The target is a bacterial RelE-domain-containing protein, possibly one domain of it, and the binder is a nanobody. Every structure and binding effect described here comes from computer prediction, with nothing measured at the bench.

Target sequence: MTYKLVLSDEVRKQLKKMDKHVGLMLAKDMKKRLDGLTNPRQIGKALTGQFKGLWRYRVGSYRVICHIIDDELVVLALEVGHRKEIYK

Starting nanobody: QVQLVESGGGPVEAGGSLRLSCAASGRTSDIRLMAWFRQAPGKEREFLSVLYWDTGISSIADSVKGRFTMSRDPAKITVYLQMNGLKPEDTAVYYCAARPKSRSFFSDPGEDYYDWGQGTQVTVSS

Folding the sequences together gives this model.
């Protein structure tokens, strides 16, 4: 069975605030990387500590925080961030 | 900031059930996620469940799947943790946590990423 990528309202707002071409490309790249996965945990990084239960993915120069919802077969993108603007 | 008050903990016999509640107040219109954690004495805080507020969809950690469920009442701005088939190893302080939309997951790791409740004690006797 495959998981569907779903973008939260917050991610949709983030994409709309970006330069138009960057936002469209990021949305396309997220779909290519995260939509239709059979095992979304294989390519993501499980977060630890107070973010345990959430997952982080690399999509080009961006990182995407996701909630994996197994009962619905959904990878829900909660936030995107550019690697240059995030604290490691 | 969101203030969180847990309730519903207490003593319970093995095999029993409890329902924990967590009522949120303050800037609740900005809540992105709510979550349950627990911490047993001498152990690290353990993730139990998370609920995405706008849809009410939740997921449960594998260690308690089938026994614990998370739900919400959006009118009361409250989440619940229904705990069935309780075992002595479930004894812990149970914490409610909230992540507001205004607080980025990519913030400085020296800052608290969740607003935390005070915790409620669950004690399961054999």
């Amino acid at each position: 069975m495959t998981y569907k990528l779903v973008l939260s309202d917050e991610v949709r707002k983030q994409l709309k605030k970006m330069d138009k071409h960057v936002g469209l490309m990021l949305a396309k790249d997220m779909k290519k990387r995260l939509d239709g996965l059979t095992n979304p945990r294989q390519i993501g990084k499980a977060l630890t500590g107070q973010f345990k239960g959430l997952w982080r993915y690399r999509v080009g120069s961006y990182r995407v925080i996701c909630h994996i919802i197994d009962d619905e077969l959904v990878v829900l993108a909660l936030e995107v961030g550019h690697r240059k603007e995030i604290y490691k | 900031q969101v203030q969180l008050v847990e309730s519903g903990g207490g003593p319970v016999e093995a095999g029993g059930s409890l329902r924990l509640s967590c009522a949120a107040s303050g800037r609740t219109s900005d809540i992105r996620l709510m979550a349950w954690f627990r911490q047993a004495p001498g152990k690290e805080r353990e993730f139990l469940s998370v609920l995405y507020w706008d849809t009410g969809i939740s997921s449960i950690a594998d260690s308690v799947k089938g026994r614990f469920t998370m739900s919400r009442d959006p009118a009361k701005i409250t989440v619940y943790l229904q705990m069935n088939g309780l075992k002595p190893e479930d004894t812990a302080v149970y914490y409610c946590a909230a992540r507001p939309k205004s607080r980025s997951f990519f913030s400085d790791p020296g800052e608290d990423y969740y607003d935390w409740g005070q915790g409620t004690q669950v004690t399961v006797s054999s």

Residues are numbered sequentially along each chain, with no antibody numbering scheme. The starting design lies across the target's strands and a neighboring loop. From CDR3, Phe105 and Phe106 rest on a largely hydrophobic stretch that includes target Leu54, Ile65 and Leu78. Ser104 and CDR1's Arg32 both engage target Glu79. CDR2 covers target His67, Ile69 and Leu76, while Tyr113, Tyr114 and framework Trp116 gather around target Gln50.

Each variant is built on the best design so far, called the template, and compared with it. Mutations are always in the binder.

Is I57K+K101Y a neutral change as far as binding goes?

Result: No, it's predicted to be detrimental. In the template, CDR2's Ile57 leans on target Ile69, and CDR3's Lys101 only grazes target Glu10. The variant has no reliable placement, so its contacts can't be read. Putting a charge against a hydrophobic neighbor may be the problem, but the two mutations can't be separated.

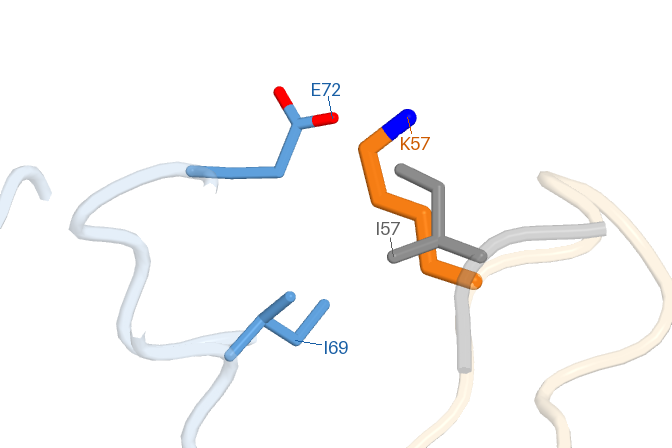
I57K near target Ile69 and Glu72, with the old side chain in gray, the new one in orange and target residues in blue. Here and below, any dashes link polar atoms that lie close in one sampled model; the text counts only contacts that most of the models share.

With S104T, would the binder hold the target more firmly?

Result: No, far less firmly, the prediction says. Ser104 in CDR3 hydrogen-bonds to target Glu79. Threonine keeps the hydroxyl, yet the complex becomes uncertain. Its extra methyl group may crowd the site or turn the hydroxyl away from the carboxylate.

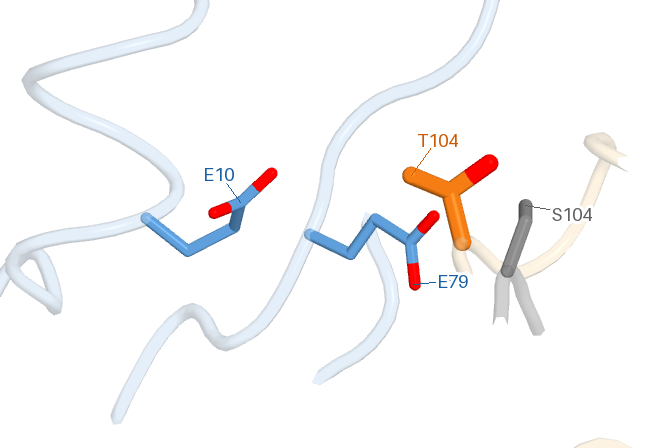
S104T with target Glu10 and Glu79.

What's the likely effect of F106Y?

Result: Likely a large loss in binding. Phe106 nestles among target Arg63, Ile65, Glu79, Val80, Gly81 and Ile86, and with tyrosine the binder no longer docks convincingly. The site seems closely matched to phenylalanine, perhaps offering neither room nor a partner for an added hydroxyl.

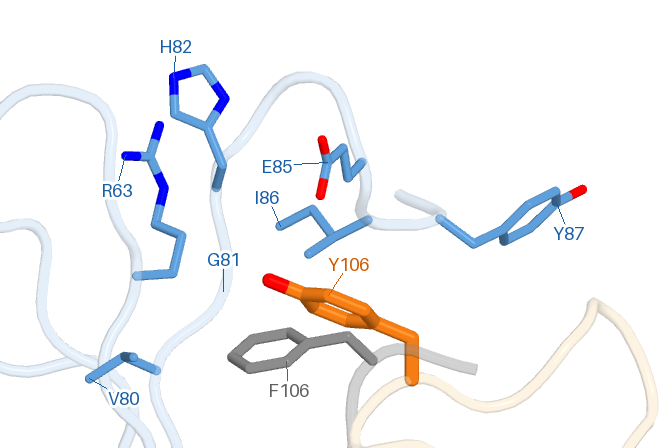
F106Y overlaid on the template's pose, with target residues including Arg63, Val80, Gly81 and Ile86.

Would ordering R32K give me a better binder than I have now?

Result: No, a much worse one is expected. Arg32 in CDR1 forms a salt bridge with target Glu79. Lysine preserves the charge, but no dependable binding mode emerges. Arginine's longer reach and its flat guanidinium group, which donates several hydrogen bonds, probably matter beyond charge alone.

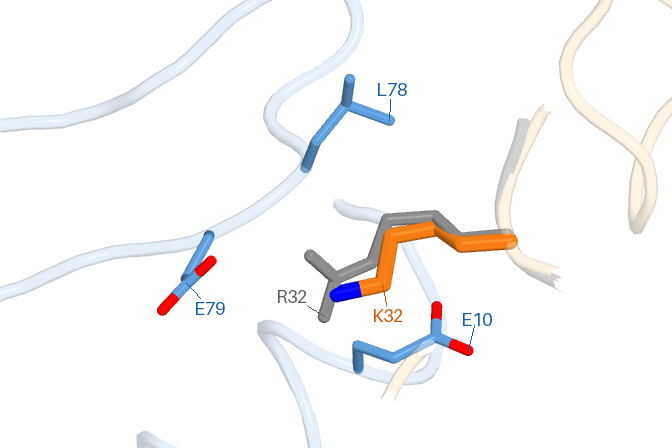
R32K overlaid on the template's pose, with target Glu10, Leu78 and Glu79.

Does F105I leave binding unchanged?

Result: No, it's predicted to be highly detrimental. Phe105 sits against target Phe51, Leu54, Ile65, Leu78 and Glu79, and its backbone hydrogen-bonds to Glu79. The isoleucine variant can't be placed with confidence. Although still hydrophobic, a shorter, branched side chain presumably can't cover what the ring does.

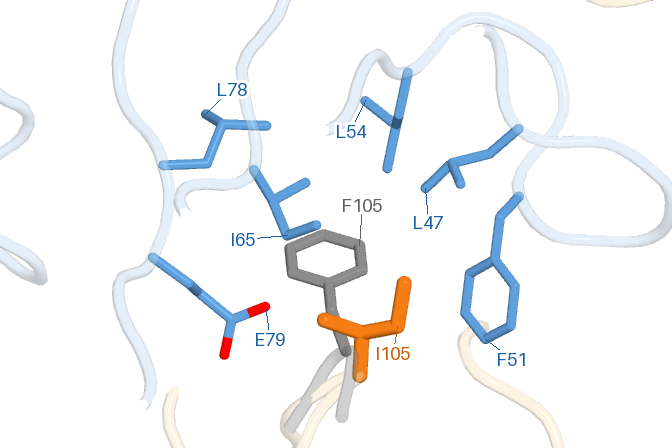
F105I with target residues including Phe51, Leu54, Ile65 and Leu78.

Would D112G tighten the binder's grip?

Result: Yes, the modelled grip is much firmer. Asp112 in CDR3 only brushes target Gln50, and glycine makes no lasting contact, but the whole binder shifts. Leu33 gains target Phe51, and framework Phe47 gains target Gly49 and Gln50. Tyr52 leaves target Leu76 and Leu78, and Asp54 moves away from the like charge of target Asp9.

The benefit looks indirect: removing a charge and adding backbone flexibility may let CDR3 settle differently. The D112G variant becomes the template.

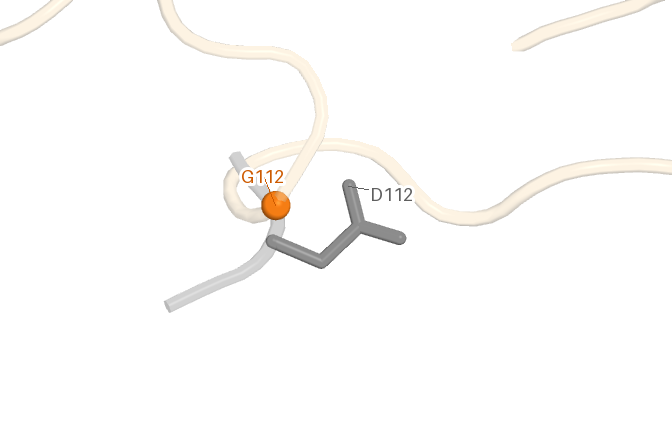
D112G, with the earlier binder overlaid on the variant's pose and no target residue close enough to draw.

What is S104G likely to do?

Result: Likely a steep drop in binding. Glycine removes the hydroxyl that Ser104 offers to target Glu79, and the pose becomes unreliable. Taken with threonine, this suggests that the position needs both a hydrogen-bond donor and very little bulk.

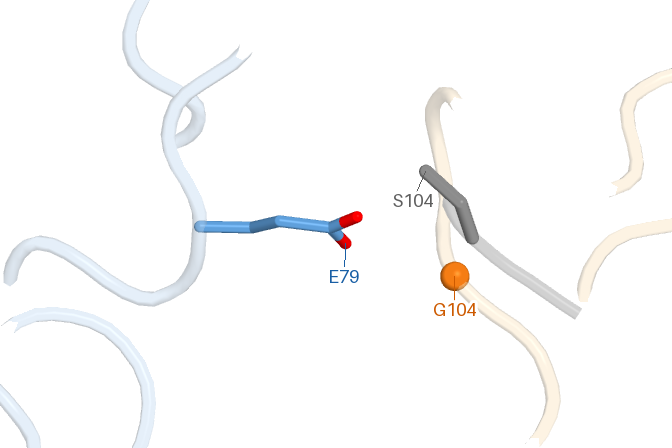
S104G beside target Glu79.

Would T55A+S59A be a better binder to order?

Result: No, it's predicted to be far worse. In the template, Thr55 touches and hydrogen-bonds to target His67, while Ser59 lies against target Lys52 and bonds to its backbone. The alanines strip both CDR2 hydroxyls, and no clear docking remains. Losing those bonds is a plausible cause, though either mutation could be responsible.

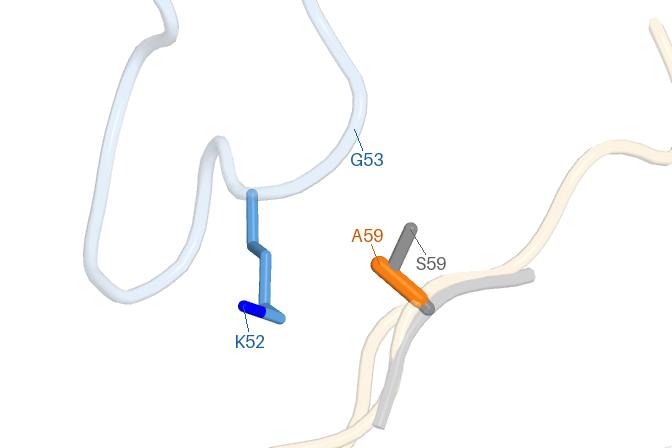
S59A overlaid on the template's pose, with target Lys52 and Gly53.

Is Y52P+T55F neutral for binding?

Result: No, the prediction finds it detrimental. In the template, Tyr52 hydrogen-bonds to the backbone of target Phe51 and Lys52 and contacts Phe51, Leu54 and His67. Proline instead meets target His67, Leu76 and Leu78. Phe55 gives up threonine's bond to His67 for target Val6, Ile69, Val74 and Leu76.

The binder slides, losing the Leu33 and Phe47 contacts gained with D112G and bringing Asp54 back near target Asp9. The new hydrophobic contacts apparently don't repay these losses, and neither mutation can be blamed alone.

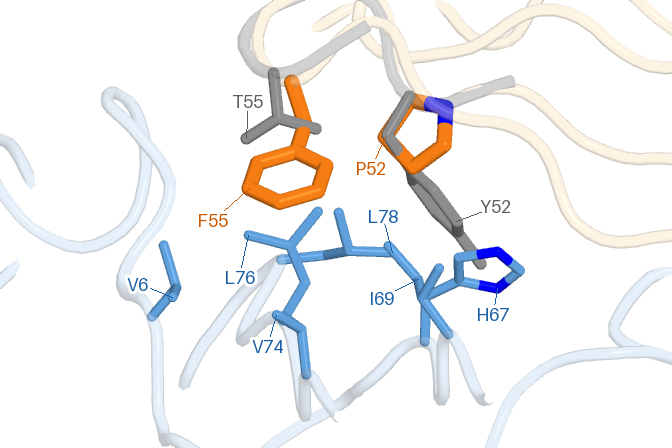
Y52P+T55F, with the earlier binder overlaid on the variant's pose, near target Val6, His67, Ile69, Val74, Leu76 and Leu78.

Would the binder hold on more firmly with S59L?

Result: No, a far weaker hold is computed. Leucine can't reproduce Ser59's hydrogen bond to the backbone of target Lys52, and the variant finds no trustworthy position. Both leucine here and alanine in the earlier pair lack a hydroxyl, which suggests that this spot prefers a small polar residue.

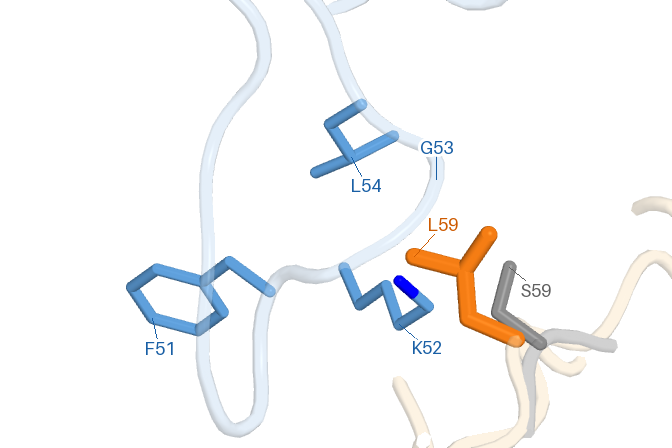
S59L overlaid on the template's pose, with target Phe51, Lys52, Gly53 and Leu54.

What should we expect from S104E?

Result: Likely a major loss in binding. The serine that bonds to target Glu79 becomes a longer, negatively charged residue, and the docking turns uncertain. Repulsion between the carboxylates probably adds to the loss of the small donor.

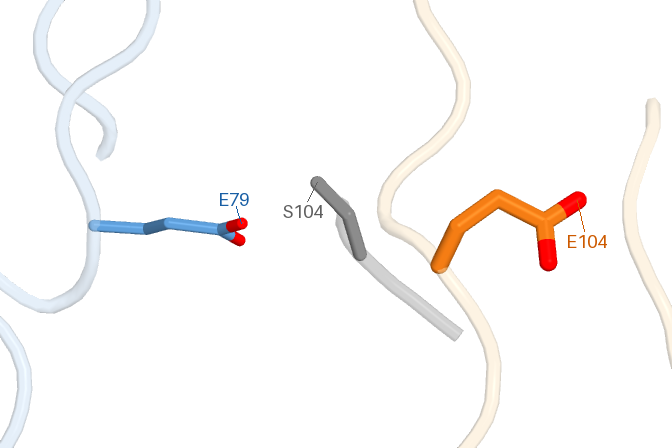
S104E overlaid on the template's pose, beside target Glu79.

If I ordered T55G+Y114F, would I get a better binder?

Result: No, a much poorer one is predicted. Glycine removes Thr55's hydrogen bond to target His67, and phenylalanine takes the hydroxyl off CDR3's Tyr114, which rests on target Gln50. The resulting complex is too doubtful to interpret. Every variant that replaces Thr55 fares worse, but each carries another mutation, so its role stays unproven.

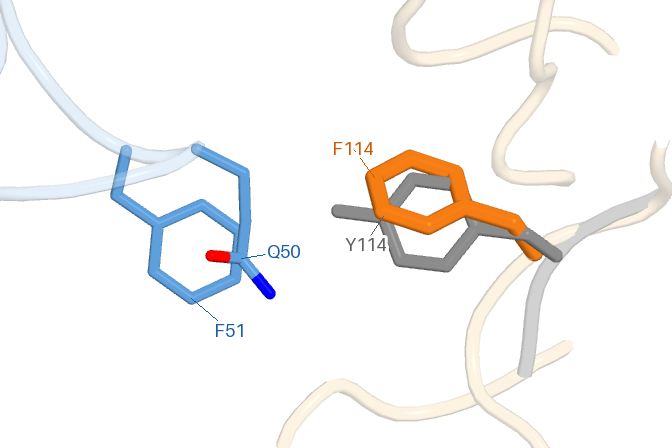
Y114F overlaid on the template's pose, with target Gln50 and Phe51.

As far as binding goes, is F105D neutral?

Result: No, it's expected to be severely detrimental. In this template, Phe105 covers target Phe51, Leu54, Ile65 and Leu78. Aspartate would put a small, charged group on that greasy surface, close to target Glu79, and no credible pose results. As with isoleucine, losing the broad ring is a likely cause.

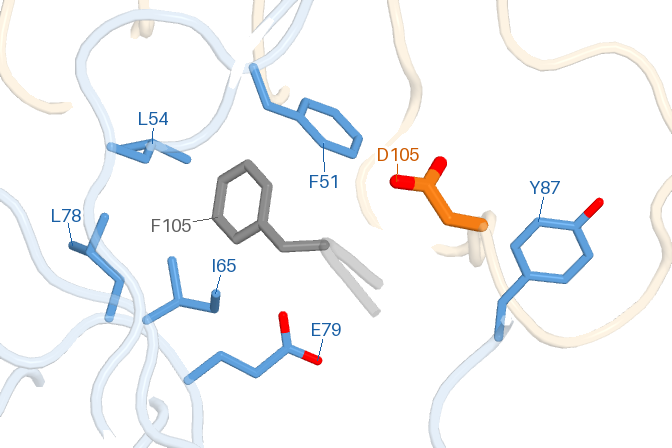
F105D overlaid on the template's pose, with target residues including Phe51, Leu54, Ile65, Leu78 and Glu79.

Would Y113K make the binder hold the target more firmly?

Result: Yes, much more firmly in the prediction. Tyr113 in CDR3 has no persistent target contact in the current template, and neither does the lysine, yet the binder repositions. Arg32 trades its salt bridge with target Glu79 for hydrogen bonds to target Ser8 and the backbone of Leu78, plus contact with Glu10. Phe47 lets go of target Gly49 and Gln50.

Contacts at position 113 don't explain the gain, which may come from a change in how the loop sits. The template now carries D112G+Y113K.

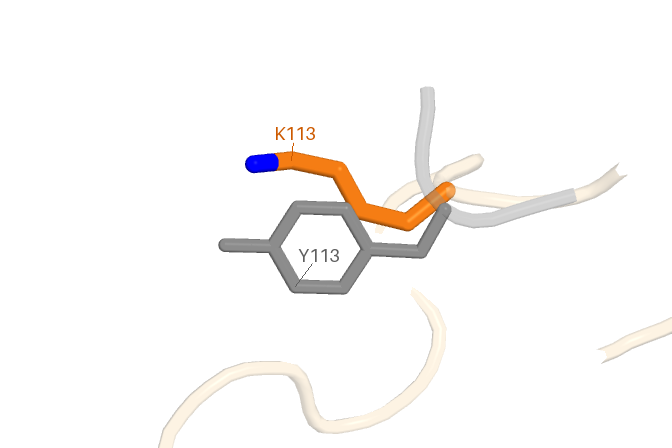
Y113K, with the earlier binder overlaid on the variant's pose and no target residue near enough to draw.

What's the likely effect of F106I?

Result: Likely a large loss in binding. Isoleucine touches the same target residues as Phe106: Arg63, Ile65, Glu79, Val80, Gly81 and Ile86. Elsewhere, Arg32 abandons its new contacts and returns to target Glu79, while Pro109 gains a backbone hydrogen bond to target Gln50.

Having the same neighbors need not mean fitting them equally well. With tyrosine also faring badly, the site appears to favor phenylalanine's particular shape.

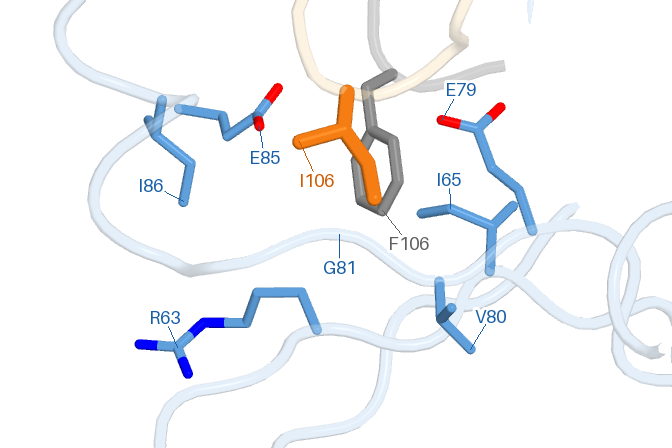
F106I with target residues including Arg63, Ile65, Glu79, Val80, Gly81 and Ile86.

Would ordering I57L+S107Y give me a better binder than the template?

Result: Yes, a better binder is predicted. Ile57 only skims target Val6, Ile69, Glu72, Val74 and Leu76, whereas leucine settles against Ile69, Glu72 and Leu76. Position 107 in CDR3 makes no stable target contact as serine or tyrosine. Leucine branches farther from the backbone and may reach this patch better, but no variant isolates it. Both mutations are kept.

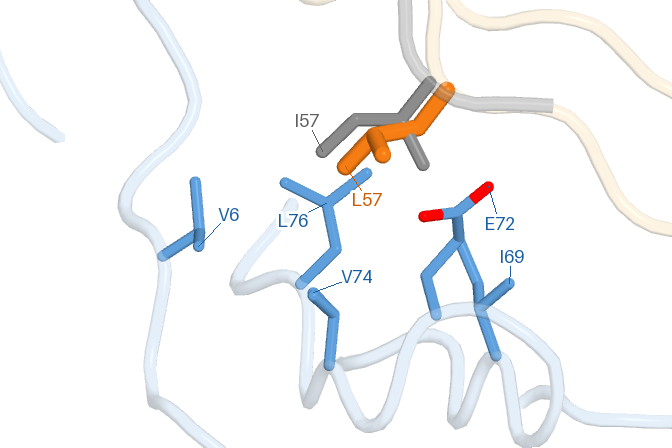
I57L with target Val6, Ile69, Glu72, Val74 and Leu76.

The best design overall therefore carries I57L+S107Y+D112G+Y113K. It is predicted to bind far better than the start, and its interface is modelled with confidence.

Final nanobody: QVQLVESGGGPVEAGGSLRLSCAASGRTSDIRLMAWFRQAPGKEREFLSVLYWDTGLSSIADSVKGRFTMSRDPAKITVYLQMNGLKPEDTAVYYCAARPKSRSFFYDPGEGKYDWGQGTQVTVSS

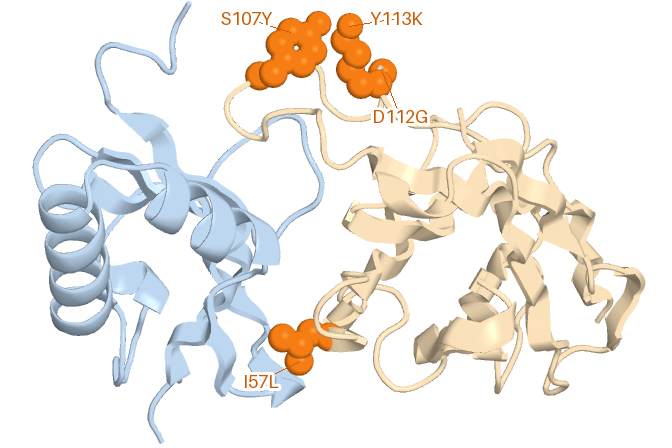
The final complex, with the target in pale blue, the binder in pale orange and side chains that differ from the start as orange spheres.

So what does this target want? The predictions favor a CDR3 anchor of Ser104, Phe105 and Phe106: a small hydrogen-bond donor for target Glu79, one phenylalanine over Leu54, Ile65 and Leu78, and another beside Arg63, Val80 and Ile86. They also favor arginine at binder position 32, which ends up reaching target Ser8, Glu10 and the backbone of Leu78.

In CDR2, they favor a small hydroxyl at 59 and, more tentatively, leucine at 57 against target Ile69 and Leu76. Tyr52 and Thr55 are best left alone, though neither is changed in isolation. In the final pose, Tyr52 and Ser59 hydrogen-bond to target His67, while Leu33, Phe47 and Val50 surround target Phe51, and framework Lys65 forms a salt bridge with target Asp71.

The predictions argue against acidic residues at 104 or 105, a bulky hydrophobe at 59, and even conservative swaps at 32 and 104 to 106. The largest computed gains come from glycine at 112 and lysine at 113, so they favor keeping the anchor intact and varying the nearby CDR3 positions that make little contact with the target.